A nanobody against a fibronectin type-III domain-containing protein

The starting design was a 122-residue nanobody, modelled with its third hypervariable loop (CDR3) lying along a strand of the target, a fibronectin type-III domain-containing protein. All structures and outcomes described here were computed, and remain predictions that no measurement has verified. Residues are numbered sequentially along each chain, without an antibody numbering scheme.

Target sequence: MPAPDLEIVAGTTFGFEVTWEDGSGTQTPIDISGCAVRFQVRTGTDKLLVDCSTENGCIEVTDPATGIIAVQVKPEQTRGHYPSQWEGADYELRVYFPSGDVYSILRGRAKLLRGAIHD

Starting nanobody: QVQLVESGGGLVQPGGSLRLSCAASGFISGLDSMGWYRQAPGKQRELVARFDFDGGTYYADSVKGRFTISGDNAKNTVYLQMNSLKPEDTAVYYCNATILLRGSTNIHIIYWGQGTQVTVSS

This is the structural model for those sequences.
Amino acid sequence: MPAPDLEIVAGTTFGFEVTWEDGSGTQTPIDISGCAVRFQVRTGTDKLLVDCSTENGCIEVTDPATGIIAVQVKPEQTRGHYPSQWEGADYELRVYFPSGDVYSILRGRAKLLRGAIHD
Amino acid sequence: QVQLVESGGGLVQPGGSLRLSCAASGFISGLDSMGWYRQAPGKQRELVARFDFDGGTYYADSVKGRFTISGDNAKNTVYLQMNSLKPEDTAVYYCNATILLRGSTNIHIIYWGQGTQVTVSS
């Protein structure tokens, strides 16, 4: 199932939350205690445009047992960018377990929009 | 870009009524659900009512029989009709919208509105 496209206005705060559940009939939240989380946007030529992680403060896991992942792309990560730099850009959200397991839980296209205010 | 716009909050006397609206824009695929939550000063945010576009409705016990949630799927909009309002209903009311991605695991993507104040007092 494809995830929605993300549209980010250059130089602005952009955020969303994600929860992750077992697909069984009980819909049990997946325990992400001790996990690191990473959200990146890259072009088709593998140029890094946005790098958010639990390590750099752009991602917060607020209740690990219930798996709420808050992603906030900060203005400085997109400030000065132009839409043409984002041609063919994709985003990905990954969860890294202490065991060494790594899961890609969200992937989609990313677009940059440019507002009238240039900072 | 997904945006949630709440409206309809305000000041009302006990026993009065208000109707809240929340419109979601920028969604290409259909939403799974929308809901209303509230947060009073010093309290945790709590679910008030939830509207599943493919299913039914859910209400917190404290509002059953007084509040009615309804939805307009064509407009990605939900409404909360609040009747017989009490001072205890005073809070900031938040709308959210959820997209569910089903697979071997399920992923919920959640967007929140900025909130609208409801105050019930004389």
């Amino acid at each position: 199932m494809p995830a929605p496209d993300l549209e980010i206005v250059a130089g602005t705060t952009f955020g969303f939350e994600v929860t992750w559940e077992d697909g069984s009939g009980t819909q049990t939240p997946i325990d992400i205690s001790g996990c690191a989380v990473r959200f990146q946007v890259r072009t088709g030529t593998d140029k890094l445009l946005v790098d958010c992680s639990t390590e750099n403060g752009c991602i917060e896991v607020t209740d690990p047992a219930t798996g709420i992942i808050a992603v906030q792309v900060k203005p400085e990560q997109t400030r000065g960018h132009y839409p043409s730099q984002w041609e063919g850009a994709d985003y990905e959200l990954r969860v890294y377990f202490p065991s060494g397991d790594v899961y890609s839980i969200l992937r989609g296209r990313a677009k940059l929009l440019r507002g009238a205010i240039h900072d | 870009q997904v945006q949630l716009v709440e409206s309809g909050g305000g000041l009302v006397q006990p026993g009065g009524s208000l109707r809240l609206s929340c419109a979601a824009s920028g969604f290409i695929s259909g939403l799974d659900s929308m809901g209303w939550y509230r947060q009073a000063p010093g309290k945790q945010r709590e679910l008030v009512a939830r509207f599943d576009f493919d299913g039914g409705t859910y209400y917190a016990d404290s509002v059953k029989g007084r509040f009615t949630i309804s939805g307009d799927n064509a407009k990605n909009t939900v409404y909360l009709q609040m009747n017989s309002l009490k001072p205890e209903d005073t809070a900031v009311y938040y709308c959210n919208a959820t997209i569910l991605l089903r697979g071997s695991t399920n992923i919920h993507i959640i967007y929140w509105g900025q909130g609208t104040q409801v105050t019930v007092s004389s």

Backbone hydrogen bonds joined binder Ser104, Asn106, His108 and Ile110 to target Gly23, Glu21, Thr19 and Glu17, respectively, in the alternating pattern of paired strands. Between them, binder Thr105 and Ile107 lay against target Trp20, and binder Ile109 against target Pro4 and Leu106. Binder Tyr111 followed, resting on target Phe16. Binder Ile99 and Leu101 covered the target's N-terminal segment, while the framework contributed hydrogen bonds from Gln1 to target Glu7 and from Trp112 to target Glu17. Each mutant was made from the running best, initially this design, and all substitutions were in the binder.

1. Incorporating Thr105 to Asp and His108 to Leu, both in CDR3, was predicted to reduce affinity. Asp105 kept the hydrogen bond and packing with target Trp20 but lost the contact with target Ile30. Leu108 preserved the backbone bond to target Thr19 and lay against Thr19 and Glu21, but its hydrocarbon side chain could not replace the histidine's hydrogen bond to Glu21. Either loss may have contributed, and the starting design remained the running best.

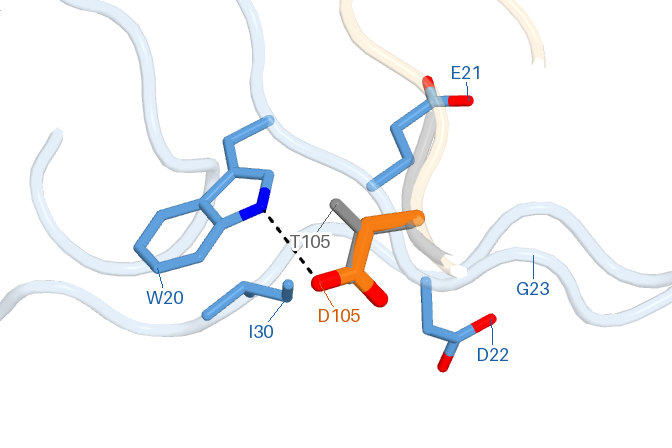
Thr105 to Asp near target Trp20, Asp22 and Ile30, with the old side chain in gray, the new one in orange and target residues in blue. These views use one predicted model apiece and draw its polar contacts as dashes; only those that persist from model to model count as bonds in the text.

2. In the mutant combining Thr105 to Asp, His108 to Leu and Ile110 to Thr, the predicted hold on the target was stronger. Only Thr110 distinguished it from mutant 1, so that substitution made the difference in this background. The contacts did not show why: Thr110 made the same backbone bond to target Glu17 as isoleucine had, Asp105 sat as in mutant 1, and Leu108 now packed only against target Thr19. Threonine favors extended strands and is more polar than isoleucine, which may have suited a position opposite a glutamate. All three substitutions were carried forward.

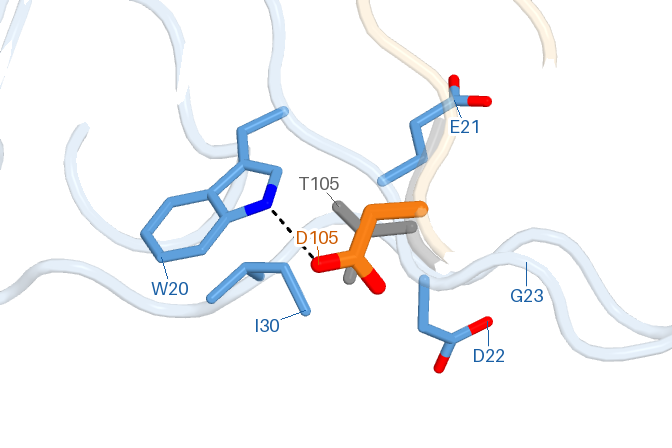
Thr105 to Asp beside target Trp20, Glu21, Asp22, Gly23 and Ile30.

3. When the binder acquired Asp105 to Thr, Asn106 to Ser and Ile109 to Tyr, the complex was predicted to be far less stable. The model could not place the binder reliably, so no new contacts could be read. In the running best, Asp105 bonded to target Trp20, Asn106 paired with the backbone of target Glu21, and Ile109 fitted against target Pro4, Phe16 and Leu106. A bulky, hydroxyl-bearing ring in that nonpolar site was a plausible cause, though it was not tested alone. The mutant was discarded.

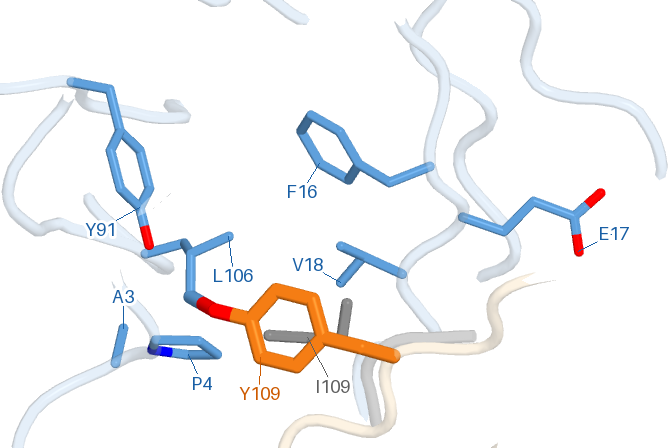
Ile109 to Tyr among target residues including Pro4, Phe16, Tyr91 and Leu106.

4. With Ile109 to Val and Tyr111 to Ser present, the modelled hold on the target loosened. Valine, one carbon shorter, still reached target Leu106 but no longer Pro4 or Phe16. Serine made no lasting contact where the tyrosine ring had covered target Phe16, and binder Gln1 also lost its bond to target Glu7. Shrinking both side chains probably left too much of this hydrophobic patch uncovered, and neither was kept.

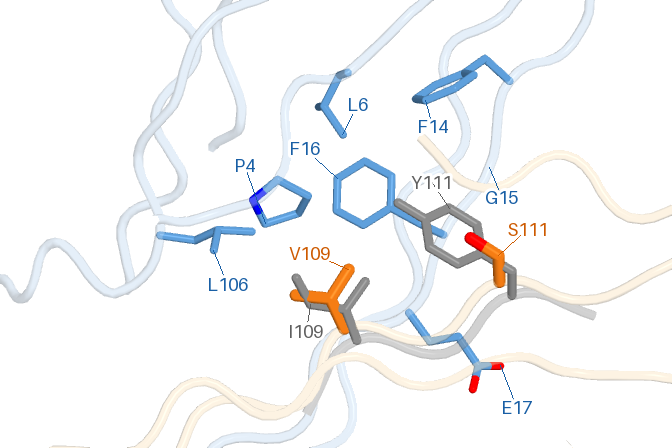
Ile109 to Val and Tyr111 to Ser near target Pro4, Phe14, Phe16 and Leu106.

5. With Ile28 to Lys and Ser104 to Asp in place, the target was predicted to be engaged better than by the running best. Ile28, in CDR1, had made no persistent contact, whereas lysine formed a salt bridge with target Glu7, despite also approaching the like charge of target Lys111. Asp104 simply retained the backbone bond to target Gly23. The new ion pair was the more evident explanation, although the two effects were not separated. This mutant became the running best.

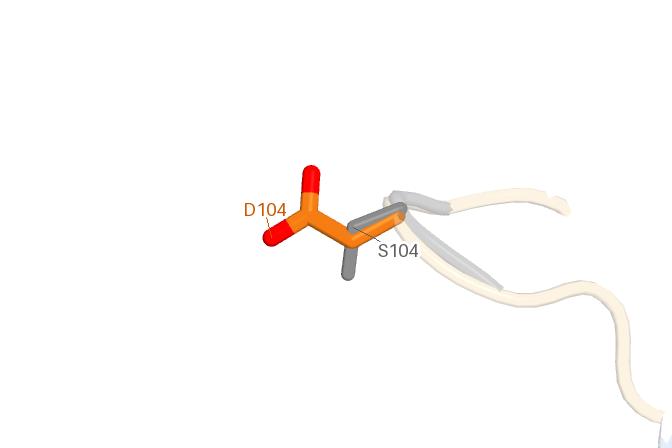
Ser104 to Asp, with no target residue close enough to be drawn.

6. Incorporating Asp104 to Ser and Tyr111 to Asp was predicted to reduce affinity sharply. Ser104 maintained the backbone bond to target Gly23, but Asp111 only grazed target Gly15 and Phe16. A short carboxylate offers little surface to a phenyl ring and is costly to withdraw from water. Since serine had served at position 104 in earlier designs, losing the tyrosine seemed the larger liability. The running best was unchanged.

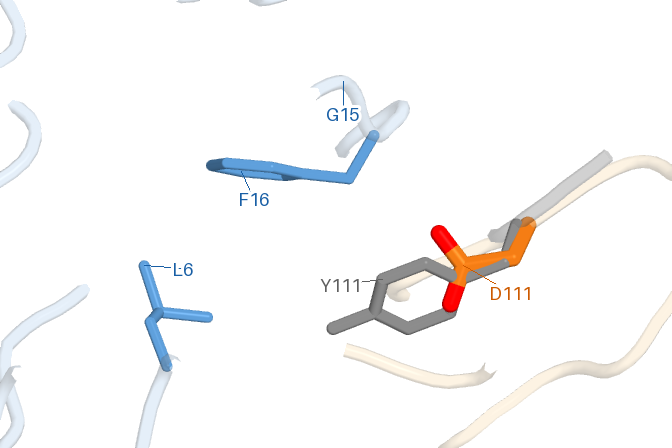
Tyr111 to Asp beside target Leu6, Gly15 and Phe16.

7. In the mutant carrying Asp105 to Asn and Ile107 to Leu, the computed hold on the target was weaker. Asn105 touched target Ile30 but gave up both the hydrogen bond and the packing with Trp20. Leu107 added target Val18 and Leu106 to the isoleucine's partners, target Trp20 and Ile105, while binder Leu101 lost contact with target Pro4. The wider reach of leucine thus brought no net gain, perhaps because the bond to Trp20 mattered more or because isoleucine, branched at its beta carbon, better supported a strand. Neither substitution was retained.

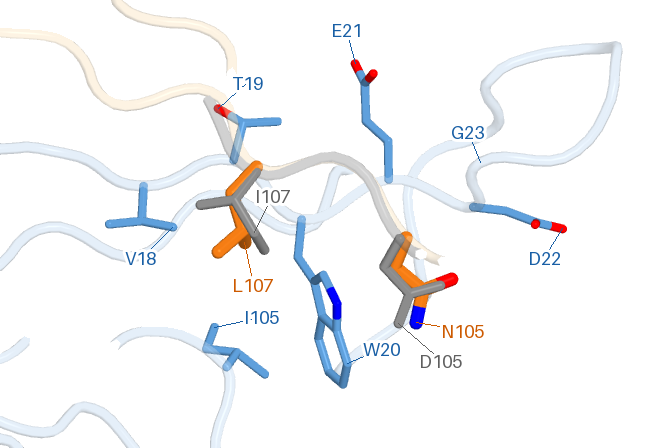
Ile107 to Leu and Asp105 to Asn near target Val18, Trp20, Asp22 and Ile105.

8. Once the binder took on Arg102 to Tyr and Ile109 to Tyr, the modelled complex was much less stable. No dependable binding arrangement emerged. Arg102, in CDR3, had only brushed target Met1 and Gln27, whereas Ile109 had been seated against target Pro4, Phe16 and Leu106. The resemblance to mutant 3, which shared only the Tyr109 substitution, strengthened the inference that this site could not accommodate the ring. The mutant was set aside.

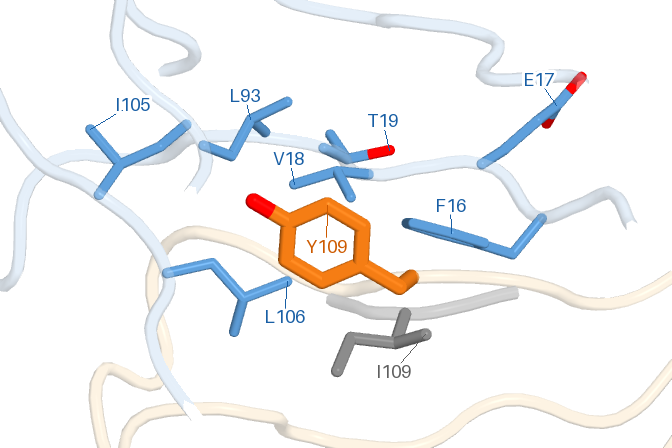
Ile109 to Tyr, laid onto the earlier design's pose, near target Phe16, Val18, Leu93, Ile105 and Leu106.

9. With Gly103 to Asn and Leu108 to Trp present, the predicted hold loosened greatly. Trp108 preserved the leucine's contacts with target Thr19 and Glu21 and even added a hydrogen bond to Glu21, while Asn103 lost the glycine's glancing contact with target Gly23. These small differences did not explain so large a decline. The CDR3 loop may have needed glycine's backbone freedom, or the indole may have been too bulky. Both substitutions were dropped.

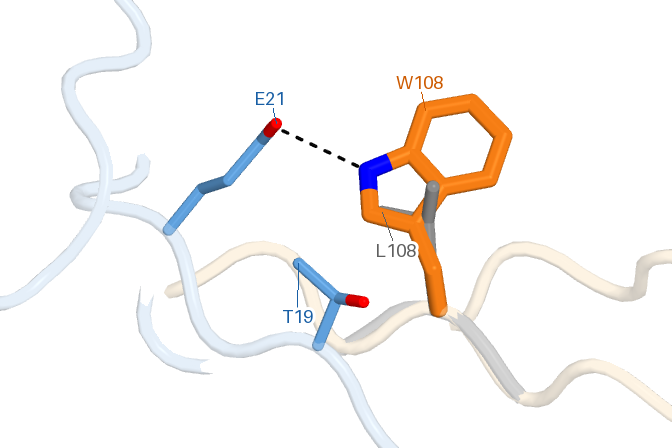
Leu108 to Trp beside target Thr19 and Glu21.

10. With Ile107 to Leu and Ile109 to Pro in place, the target was expected to be engaged far worse than by the running best. The binder's position became uncertain. The two isoleucines had covered the nonpolar surface formed by target Trp20, Ile105, Pro4, Phe16 and Leu106. Leu107 had still allowed a defined complex in mutant 7, so suspicion fell mainly on proline, which lacks an amide hydrogen and tends to distort strands. The running best stood.

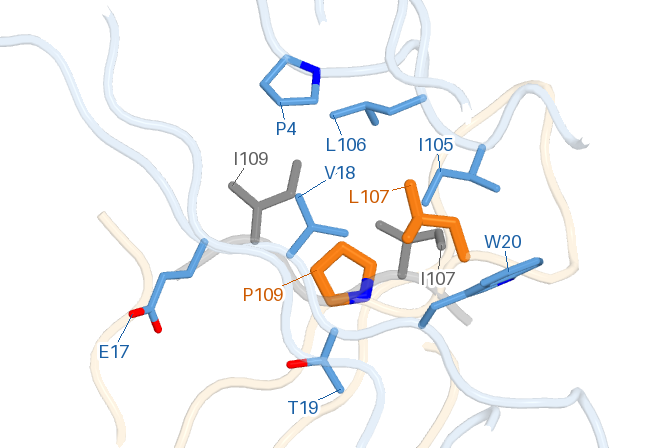
Ile107 to Leu and Ile109 to Pro near target Pro4, Val18, Trp20, Ile105 and Leu106.

11. Incorporating Ile107 to Met and Tyr111 to Arg was predicted to reduce affinity severely. The model did not settle on a trustworthy complex. A flexible methionine replaced the compact side chain on target Trp20 and Ile105, and a charged arginine replaced the ring on target Phe16. Either could have disturbed the hydrophobic packing, and neither was carried forward.

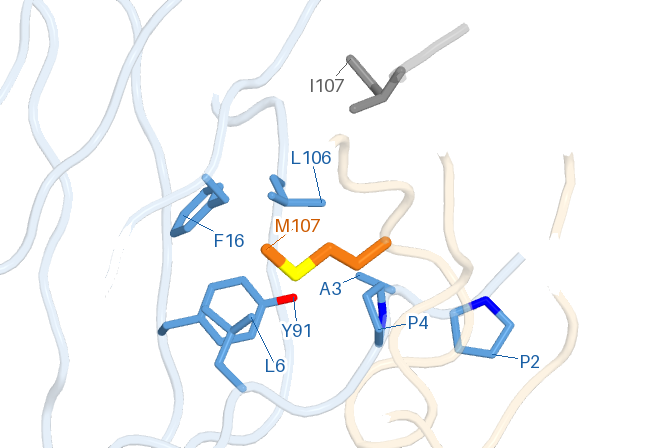
Ile107 to Met, laid onto the earlier design's pose, with target Pro4, Leu6, Phe16, Tyr91 and Leu106 among the residues drawn.

12. In the mutant bearing Asn106 to Ser and Leu108 to Arg, the predicted hold on the target was essentially unchanged. Both positions kept their backbone bonds, to target Glu21 and Thr19 respectively. Arg108 gained a salt bridge to Glu21 and a hydrogen bond to target Gln27, but stopped packing against Thr19, and binder Gln1 lost contact with target Phe14. Gains and losses may have cancelled, particularly as polar pairs must compete with water. The running best was retained.

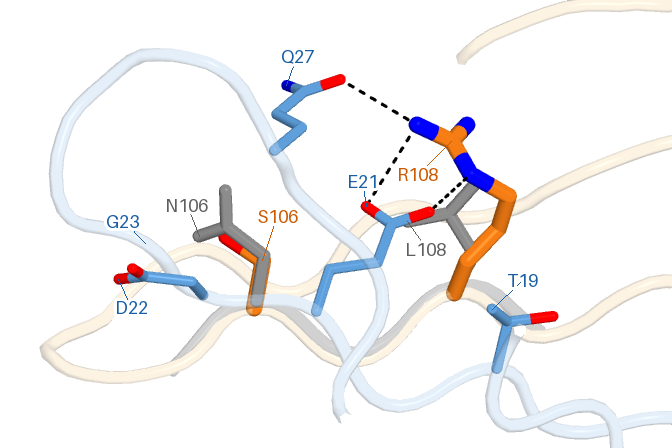
Leu108 to Arg and Asn106 to Ser near target Thr19, Glu21, Gly23 and Gln27.

13. When the binder acquired Tyr58 to His and Leu108 to His, the complex was computed to be about as stable as before. Position 58, in CDR2, made no sustained contact with either side chain. His108 kept the leucine's contacts and restored the original hydrogen bond to target Glu21, without evident benefit. Together with mutant 12, this suggested that the side chain at 108 mattered less than the backbone pairing. Neither substitution was adopted.

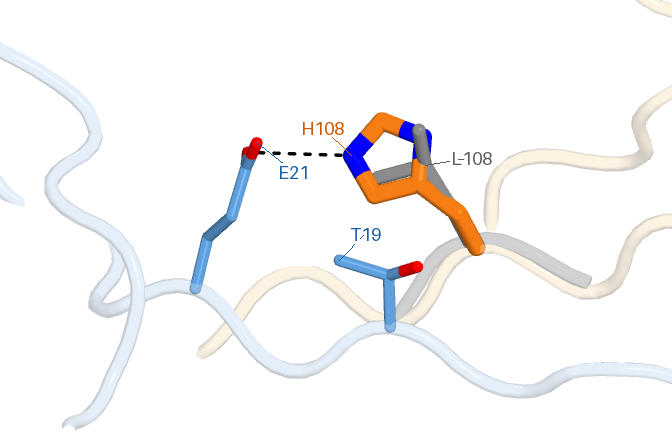
Leu108 to His beside target Thr19 and Glu21.

14. With Ser29 to Asp and Gly30 to Pro present, the modelled hold on the target tightened. Neither original CDR1 residue had touched the target consistently. Asp29 now lay against target Pro4, and Pro30 made marginal contact with target Met1. Proline restricts the backbone where glycine leaves it free, so the pair may have steadied CDR1 against the target's N-terminal segment, though their shares could not be distinguished. Both entered the running best.

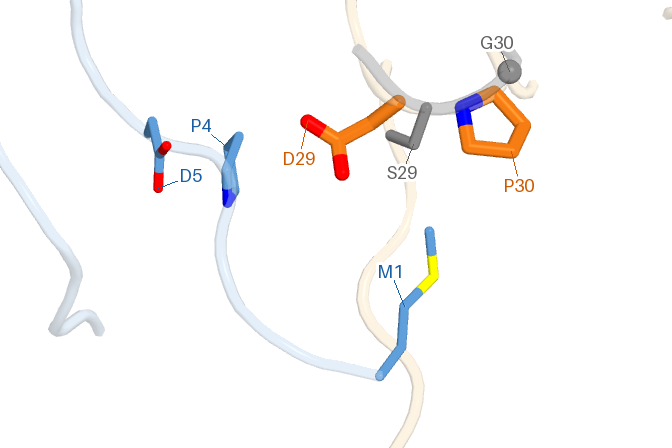
Ser29 to Asp and Gly30 to Pro near target Met1, Pro4 and Asp5.

15. With Lys28 to Ser, Asp104 to Ser and Asp105 to Thr in place, the target was predicted to be engaged worse than by the running best. Ser28 forfeited the salt bridge to target Glu7 and only skimmed Asp5, and Ser104 lost the backbone bond to target Gly23. Thr105 kept the hydrogen bond to target Trp20, shifted its packing from Trp20 to target Ile30, and removed a negative charge from beside target Asp22. That relief apparently did not offset the lost interactions, and the mutant was not kept.

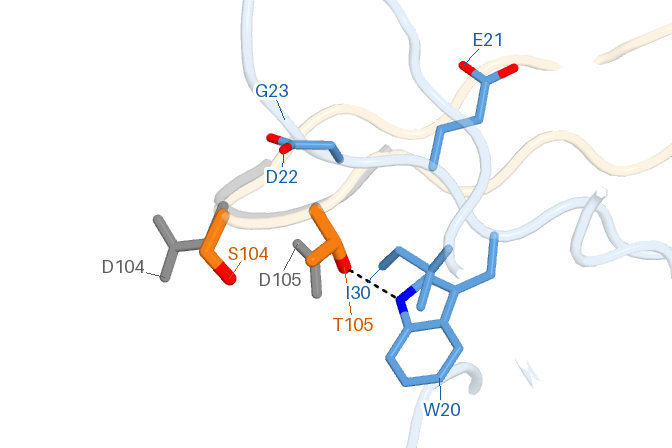
Asp105 to Thr and Asp104 to Ser near target Trp20, Asp22, Gly23 and Ile30.

The best design overall was mutant 14, which had a confidently modelled interface and was predicted to bind far better than the starting design. It carried Ile28 to Lys, Ser29 to Asp and Gly30 to Pro in CDR1, and Ser104 to Asp, Thr105 to Asp, His108 to Leu and Ile110 to Thr in CDR3.

Final nanobody: QVQLVESGGGLVQPGGSLRLSCAASGFKDPLDSMGWYRQAPGKQRELVARFDFDGGTYYADSVKGRFTISGDNAKNTVYLQMNSLKPEDTAVYYCNATILLRGDDNILITYWGQGTQVTVSS

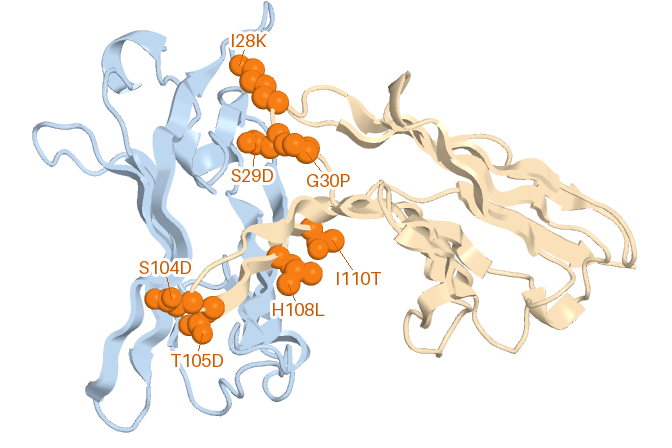
The whole final complex, with the target in pale blue, the binder in pale orange and the side chains that differ from the start as orange spheres.

The predictions favored a binder whose CDR3 paired with the target's backbone from Glu17 to Gly23, through positions 104, 106, 108 and 110, and presented hydrophobic side chains alongside. They favored binder Ile107 against target Trp20 and Ile105, binder Ile109 against target Pro4, Phe16 and Leu106, and binder Tyr111 on target Phe16. Every mutant that altered one of these three fared worse, although none altered it alone. Binder position 105 appeared to need a side chain that hydrogen-bonded to target Trp20, and threonine was preferred to isoleucine at 110. Position 108 accepted leucine, histidine or arginine, with no clear reward for extra polar bonds. In CDR1, the predictions favored a lysine within reach of target Glu7, followed by the Asp29 and Pro30 pair beside the target's N-terminus. They argued against tyrosine, proline or a shorter side chain at binder position 109, small or charged residues at 111, and replacing Gly103 with asparagine together with tryptophan at 108.